# Designing a minibinder against a putative TPR domain protein from *Acaryochloris marina*

Target sequence: MRSFLEIALDKAIELDPDYVIAYFRRGTARLNLKEYPKTIADLNKVIELDPEFAAAYVSRGISYTYLMKYSRAFSDYNKAIELNREFAAAYAIRRATYVLIGNLTQGKQDIQTAAQLFKQQNIPEGYEMTINFLKQLEFSR

Starting minibinder: MLSPAEILRRLIRSFARMFRRMRREANGDEDDEDSDENSEEAFADFLLFQEFRKKNPGKTLRDFADFLDADR

Co-folded model of the target and the binder:
Amino acid sequence: MRSFLEIALDKAIELDPDYVIAYFRRGTARLNLKEYPKTIADLNKVIELDPEFAAAYVSRGISYTYLMKYSRAFSDYNKAIELNREFAAAYAIRRATYVLIGNLTQGKQDIQTAAQLFKQQNIPEGYEMTINFLKQLEFSR
Amino acid sequence: MLSPAEILRRLIRSFARMFRRMRREANGDEDDEDSDENSEEAFADFLLFQEFRKKNPGKTLRDFADFLDADR
Repeated sequence: MRSFLEIALDKAIELDPDYVIAYFRRGTARLNLKEYPKTIADLNKVIELDPEFAAAYVSRGISYTYLMKYSRAFSDYNKAIELNREFAAAYAIRRATYVLIGNLTQGKQDIQTAAQLFKQQNIPEGYEMTINFLKQLEFSR
Repeated sequence: MLSPAEILRRLIRSFARMFRRMRREANGDEDDEDSDENSEEAFADFLLFQEFRKKNPGKTLRDFADFLDADR
């Protein structure tokens, strides 16, 4: 079932087929509906129109992770971080994905980096959430 | 052991709840952290906020909310 947001974004894209933000938001609305191939198609369009849009790589990587295409997911997470070395959420997502594929050594620094970045960026809620998530992963092991 | 998808969903829900709270506090509203509906959209808005702030140093979360309303 399509959301009202998706319908509005379809119209925005019809009126302006190069509207990067509209494709990004439609892709993430489709991601929320678990429509992963459609999400990836929209995010591919975002990246085509703006290859330096780091958030699109994170969202596409998340879509690949849900499809269990981990190599492609990591490539996207790595690209997002390359484009924005201060992208705190991207580090947290990459660490979570490393842990789940059994690579406990890789990405250990990522969650600490994410927490540090949230602190430096004056987003203390992000710092606290990241630290708590790290502790929960350590206990799960 | 949780699958990558489940642990990832939990992290995204945590970020979504966090960002919803941040936005409501910026607007002077109090409470809407209980829904996990649209968590992927709320998290994506947080990702977009980080892009927005990088491109617009000094802009606030309220400025971002205005940006989203105009972009709608």

All structures and outcomes described here are computed, and none comes from a binding experiment.

## Step 1

Leu8Asp/Leu47Phe/Lys55Arg lowers the predicted affinity of the starting design, the first parent. In the binder's first helix, Leu8 packs against target Ile62, Thr65, Tyr66 and Ile93, whereas aspartate keeps only Tyr66. In the second helix, Phe47 reaches more of the target than leucine, and Arg55 preserves a salt bridge to target Asp50. Placing a charge on a largely nonpolar patch probably outweighs any gain.

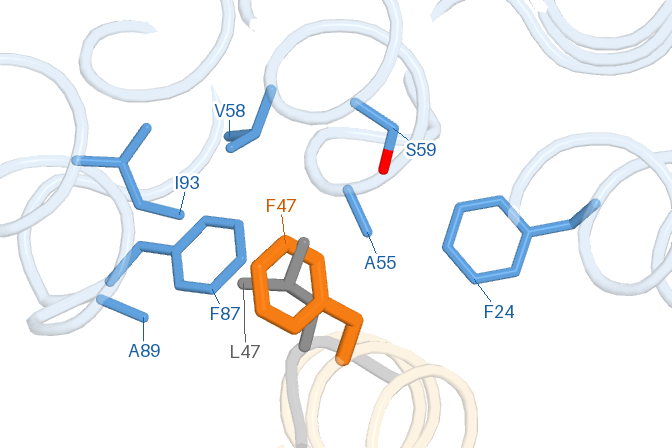
Leu47Phe near target Phe24, Val58 and Phe87, with the old side chain gray, the new one orange and the target blue. Each close-up shows one of several predicted models, with close polar atoms joined by dashes; the discussion ignores those that don't recur across predictions.

## Step 2

With Arg9Val/Ser14Glu/Leu48Tyr, predicted affinity holds level, and the parent stays. Val9 gives up a hydrogen bond to target Tyr36 but removes a positive charge near target Lys34, effects that may cancel. Glu14 still meets target Met129, and Tyr48 trades target Phe24 for Ile21.

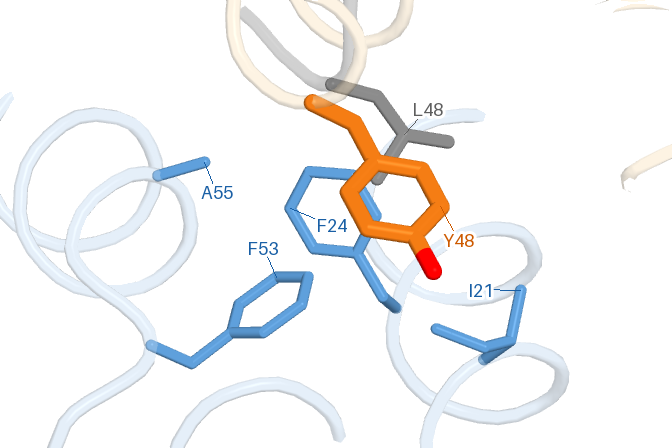
Leu48Tyr beside target Ile21, Phe24 and Phe53.

## Step 3

Predicted affinity falls with Leu11Arg/Glu40Met/Phe43Val. Arg11 abandons leucine's contacts with target Ala92, Ile93, Met129 and Phe133 and brings its charge near target Arg95. Valine is too short to replace Phe43 against target Ile62, Ala89 and Ile93, and Met40 cannot make glutamate's hydrogen bond to target Tyr66. Lost hydrophobic packing is a likely cause.

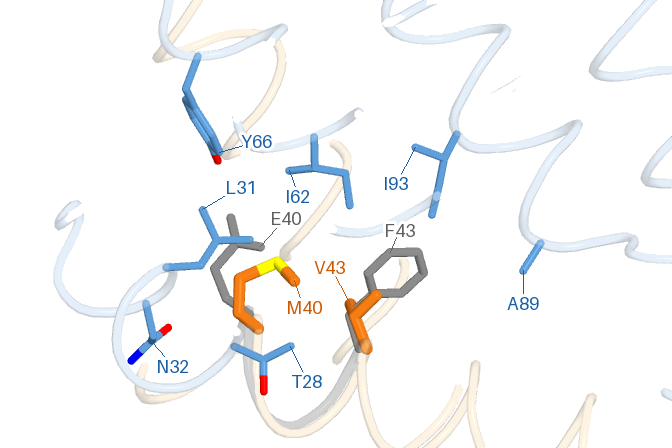
Glu40Met/Phe43Val with target Asn32, Ile62, Tyr66 and Ile93.

## Step 4

Leu8Ile/Arg9Phe/Phe46Asn sends predicted affinity sharply down. Ile8 exchanges target Thr65 and Ile93 for Ala96 and Thr97, while Phe9 lies against target Lys34 and Tyr66. The clearest loss is in the binder's second helix, where Phe46 covers target Ala89 and Phe118 but the small, polar asparagine finds no lasting partner.

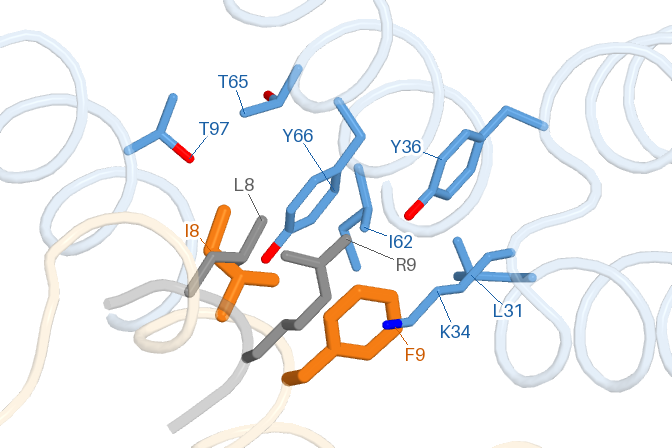
Leu8Ile/Arg9Phe near target Lys34, Ile62, Tyr66 and Thr97.

## Step 5

Ile7Leu/Leu48Phe/Lys54Arg raises predicted affinity, and this variant becomes the parent. Phe48 keeps leucine's contacts with target Phe24 and Phe53 and adds Ile21, a plausible fit for a flat, nonpolar ring. Leu7 retains target Leu100 and Leu137 but loses Phe133, and Arg54 rests on target Asn84 as lysine does. No single substitution can be credited.

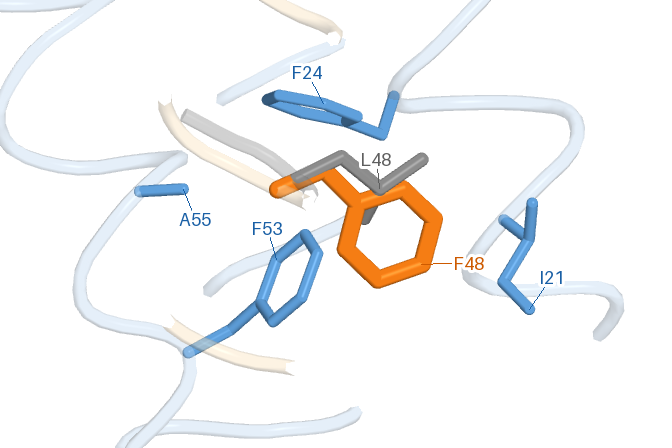
Leu48Phe among target Ile21, Phe24 and Phe53.

## Step 6

Leu8Phe/Glu40Leu/Glu51Asp leaves predicted affinity about where it is, so the parent is retained. Phe8 extends leucine's footprint to target Ile93, Ala96 and Thr97. However, Leu40 forfeits the hydrogen bond to target Tyr66, and the shorter Asp51 bonds to the backbone of target Ala54 instead of to Asn84. Better packing may be offset by these polar changes.

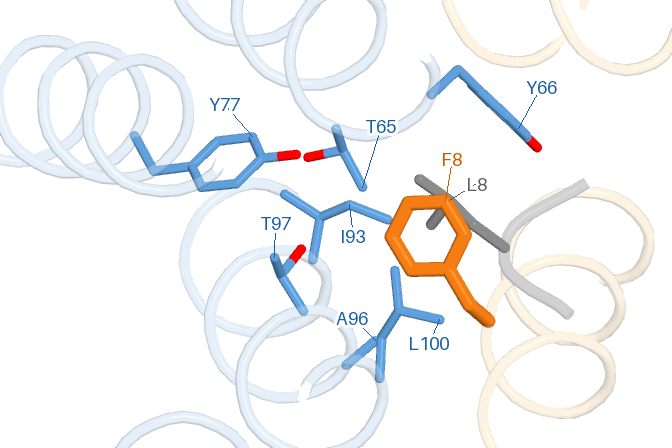
Leu8Phe with target Tyr66, Ile93, Ala96 and Leu100.

## Step 7

After Glu40Tyr/Gln50Leu/Phe67Leu, predicted affinity falls. Tyr40 reproduces glutamate's contacts, including the hydrogen bond to target Tyr66. Leu50 still touches target Phe87 but cannot bond to the backbone of target Ala89 as glutamine does. In the binder's third helix, Leu67 loses phenylalanine's contact with target Ile21. Either loss could contribute.

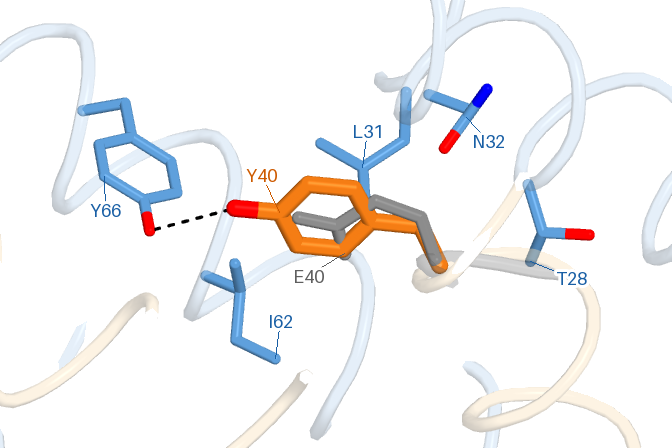
Glu40Tyr beside target Leu31, Asn32 and Tyr66.

## Step 8

Ile12Leu/Phe15Ala/Phe46Ile causes a steep fall in predicted affinity. The variant has no reliably modelled position on the target, so only the parent's contacts can be read. There, Ile12 touches target Ile62, while Phe15 and Phe46 both press on target Phe118, with Phe15 also reaching Met129. Removing both rings probably strips away a major hydrophobic anchor.

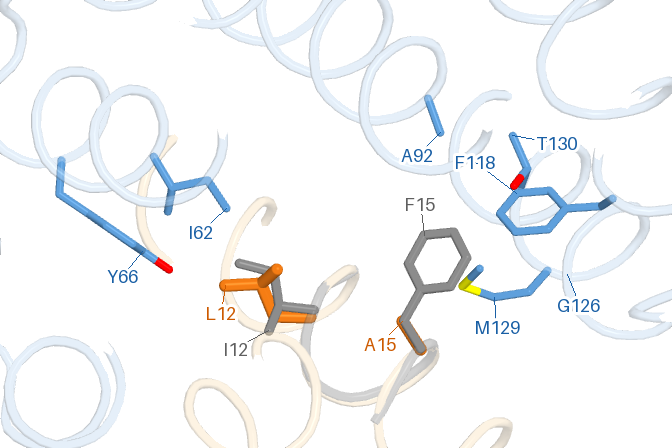
Phe15Ala/Ile12Leu with target Ile62, Phe118 and Met129.

## Step 9

Predicted affinity declines with Pro4Gly/Leu47Ala/Arg53Ser, which shrinks each side chain. Gly4 only grazes target Leu100, where proline packs. Ala47 keeps target Phe87 but no longer reaches Val58, and Ser53 loses arginine's hydrogen bond to the backbone of target Gln121. These positions appear to need more reach.

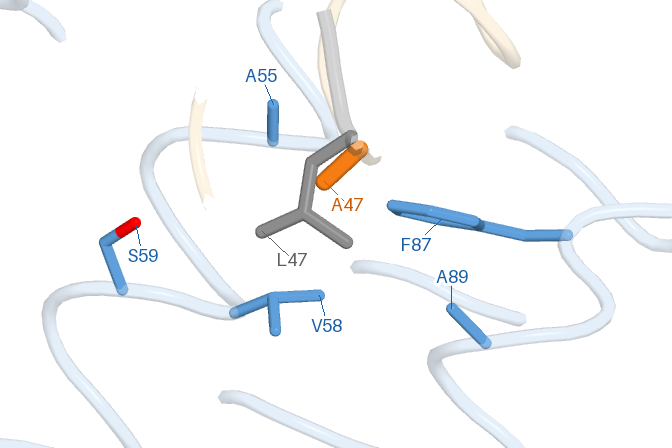
Leu47Ala near target Val58 and Phe87.

## Step 10

Under Met22Gln/Glu41Asp/Phe43Leu, predicted affinity falls markedly. Gln22 gains a hydrogen bond to target Glu125, and Asp41 a salt bridge to target Arg25. Leu43, however, leaves phenylalanine's partners, target Ile62 and Ile93, for Thr28. As with valine in step 3, a smaller side chain vacates this hydrophobic site, and new polar contacts seem unable to compensate.

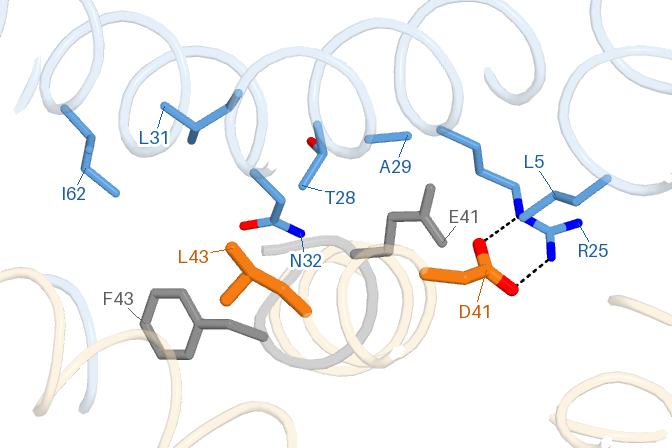
Glu41Asp/Phe43Leu with target Arg25, Thr28 and Ile62.

## Step 11

Pro4Ile/Arg54Lys/Leu68Tyr makes no real difference to predicted affinity and is not carried forward. Ile4 adds target Ile101 to proline's contact with Leu100, Tyr68 settles against target Arg25, which leucine only brushes, and Lys54 stays on target Asn84. The extra packing may be too peripheral to matter.

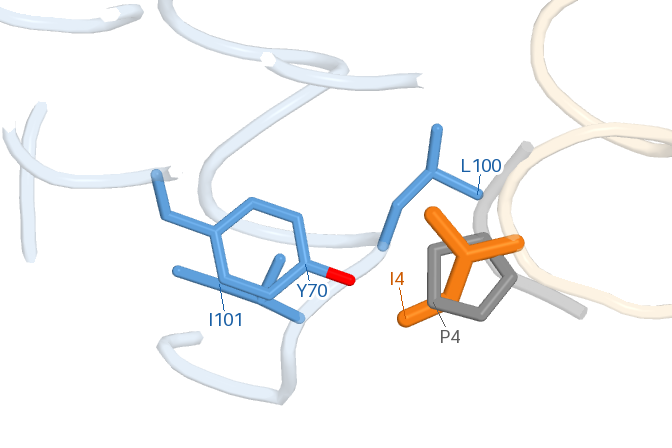
Pro4Ile beside target Leu100 and Ile101.

## Step 12

Glu41Gln/Arg53Lys/Leu68Ile reduces predicted affinity. Gln41 loses glutamate's packing on target Ala29, and Ile68, like leucine, hardly meets target Arg25. Lys53 keeps the positive charge but not the hydrogen bond to the backbone of target Gln121. Together with step 9, this suggests that arginine's long reach and hydrogen-bonding head are useful here.

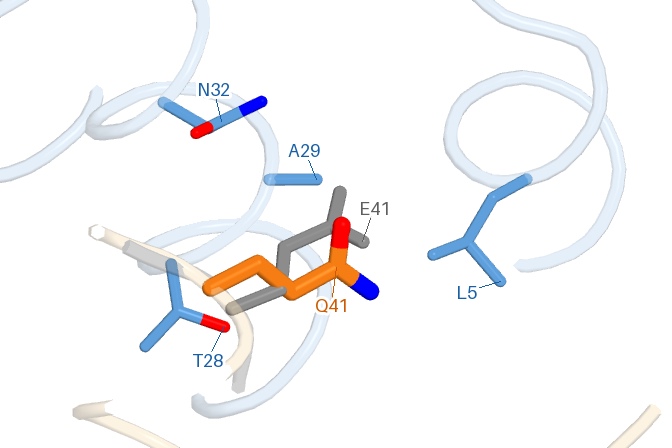
Glu41Gln near target Thr28, Ala29 and Asn32.

## Step 13

Predicted affinity drops with Ala5Leu/Arg10Leu/Arg54Lys. Leu5 adds target Leu100 to alanine's contact with Tyr66, Lys54 gains a hydrogen bond to the backbone of target Leu83, and Leu10 gives up only glancing contacts. These changes do not explain the result, though neighboring binder Leu7 does slip off target Leu100 and Leu137.

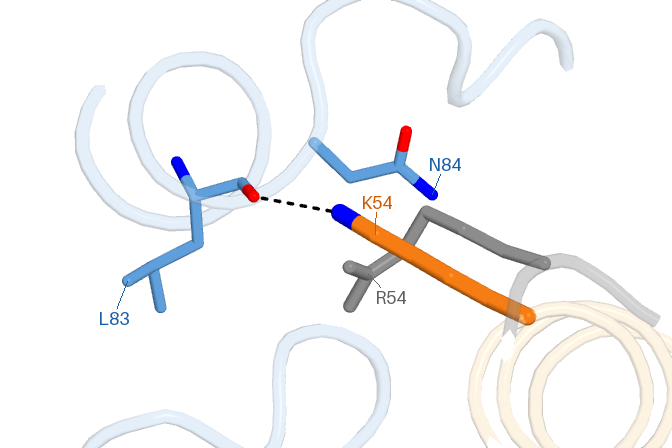
Arg54Lys beside target Leu83 and Asn84.

## Step 14

Phe43Glu/Glu51Val/Arg72Gln brings a large fall in predicted affinity, and the complex cannot be modelled with confidence. In the parent, Phe43 lies on target Ile62 and Ile93, where a carboxylate would be costly to bury. Valine also cannot make Glu51's hydrogen bond to target Asn84. Any benefit from removing Arg72's charge near target Arg25 is presumably overwhelmed.

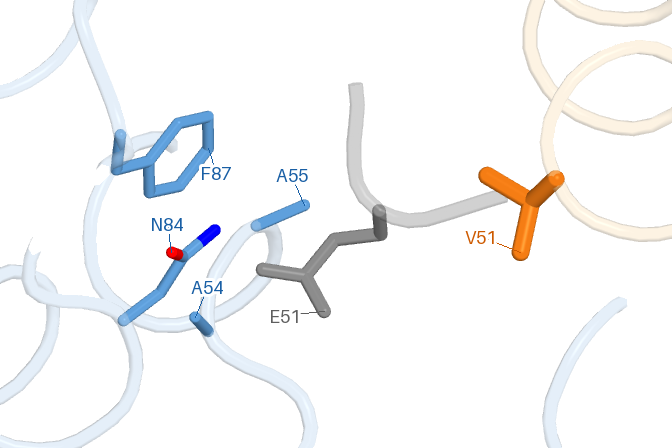
Glu51Val, laid onto the parent's pose, near target Ala54, Ala55 and Asn84.

## Step 15

With Leu8Phe/Asp71Ser/Arg72Val, predicted affinity rises, giving a new parent. Phe8 again spreads onto target Ile93, Ala96 and Thr97, this time with binder Glu40 and Glu51 intact. At the binder's C terminus, Ser71 keeps a backbone hydrogen bond to target Tyr19 and gains a bond to target Arg25. Val72 removes the like charge near Arg25 and packs on target Leu9. Broader packing and relieved repulsion may both help.

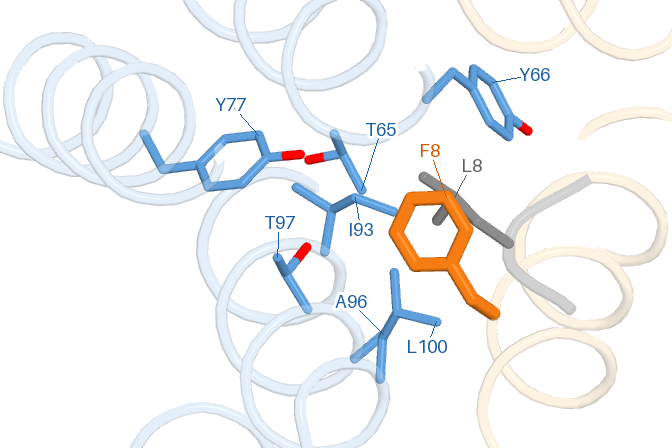
Leu8Phe against target Thr65, Tyr66, Ile93 and Thr97.

## Step 16

Predicted affinity is essentially unchanged by Arg9Ala/Phe48Leu/Phe67Tyr, and the parent stands. Arg9 now only skims target Tyr66, so alanine sacrifices little. Tyr67 keeps the contact with target Ile21, and Leu48 reaches target Ile21, Phe24 and Phe53 just as phenylalanine does. This cautions against attributing the gain in step 5 to Phe48 alone.

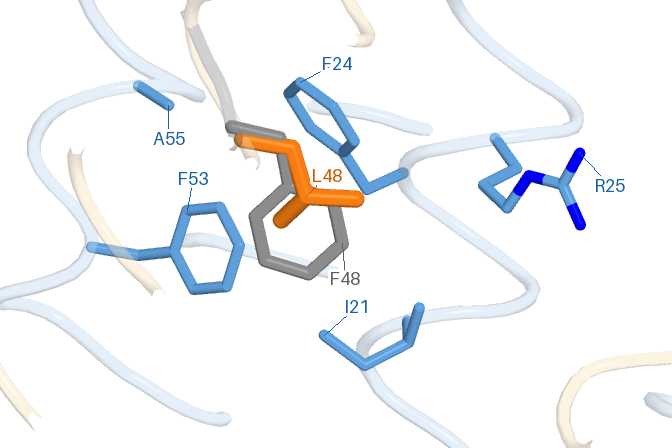
Phe48Leu among target Ile21, Phe24 and Phe53.

## Step 17

Met18Phe/Glu51Lys/Arg54Ser lowers predicted affinity steeply. Phe18 touches more of the target than methionine, but binder Phe46 loses target Phe118. Lys51 forms a salt bridge with target Asp50 while giving up glutamate's hydrogen bonds to the backbone of target Ala54 and Ala55, and Ser54 falls short of target Asn84. Backbone NH groups need an acceptor, which may explain why lysine is a poor replacement.

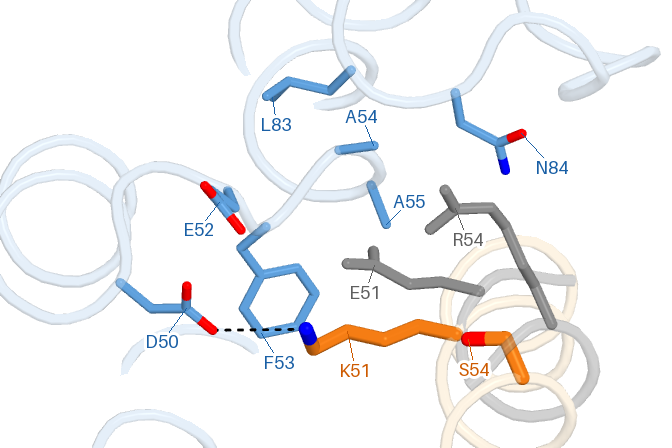
Glu51Lys/Arg54Ser with target Asp50, Ala54, Ala55 and Asn84.

## Step 18

Met18His/Ser39Gln/Arg54Tyr also lowers predicted affinity. His18 adds target Met129 to methionine's contact with Glu125, Gln39 keeps the backbone hydrogen bond to target Asn32, and Tyr54 stays on target Asn84. Binder Phe43 loses target Ala89, but the contacts offer no clear explanation.

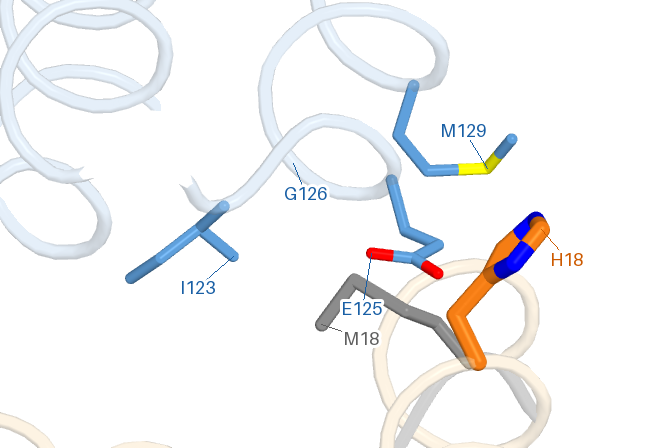
Met18His near target Glu125 and Met129.

## Step 19

Predicted affinity falls heavily with Ala5Gly/Ile12Leu/Leu47Gln. Leu12 adds target Ile62 to isoleucine's contact with Ile93. Gln47 loses leucine's contact with target Val58 and sets a polar amide against target Ala55 and Phe87. That mismatch is a plausible cause, and Gly5 may also loosen the binder's first helix.

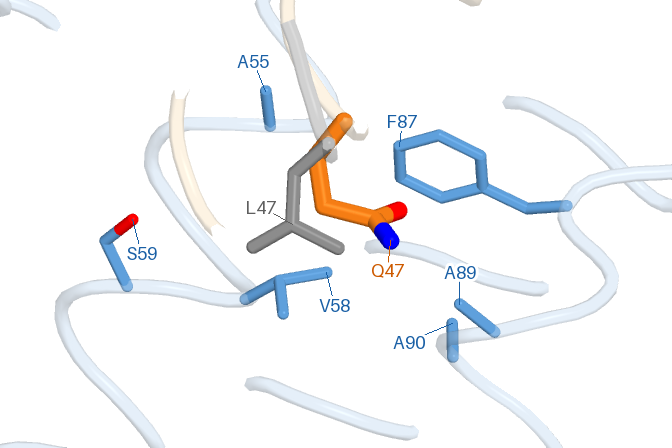
Leu47Gln among target Ala55, Val58 and Phe87.

## The final design

The best design is the parent from step 15. It carries Ile7Leu/Leu8Phe/Leu48Phe/Lys54Arg/Asp71Ser/Arg72Val, has a confidently modelled interface and far exceeds the start in predicted affinity.

Final sequence: MLSPAELFRRLIRSFARMFRRMRREANGDEDDEDSDENSEEAFADFLFFQEFRRKNPGKTLRDFADFLDASV

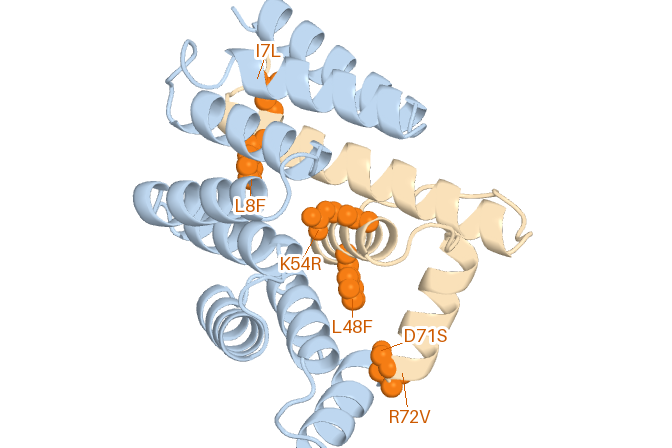
The final complex, with the target pale blue, the binder pale orange and side chains that differ from the start as orange spheres.

## What the target wants from a binder

Because substitutions come in groups, preferences at individual positions are inferences. The predictions favor a broad hydrophobic face across the binder's first two helices. Phe43 covers target Ile62, Ala89 and Ile93, Phe15 and Phe46 meet target Phe118, and Phe8 spans the surface from target Tyr66 to Leu100. Leucine suits position 11, against target Ala92 and Phe133, and position 47, against target Val58 and Phe87. Position 48 accepts leucine or an aromatic ring.

Around this face, the predictions favor a hydrogen-bond acceptor at 51 for the backbone of target Ala54 and Ala55, arginine at 53 for the backbone of target Gln121, and uncharged residues at 71 and 72 near target Arg25.

The changes to avoid are charged or polar side chains at binder positions 8, 11, 43, 46 and 47, smaller replacements for Phe15, Phe43 or Phe46, and a positive charge at 51. In these predictions, an added salt bridge or hydrogen bond does not make up for lost hydrophobic packing.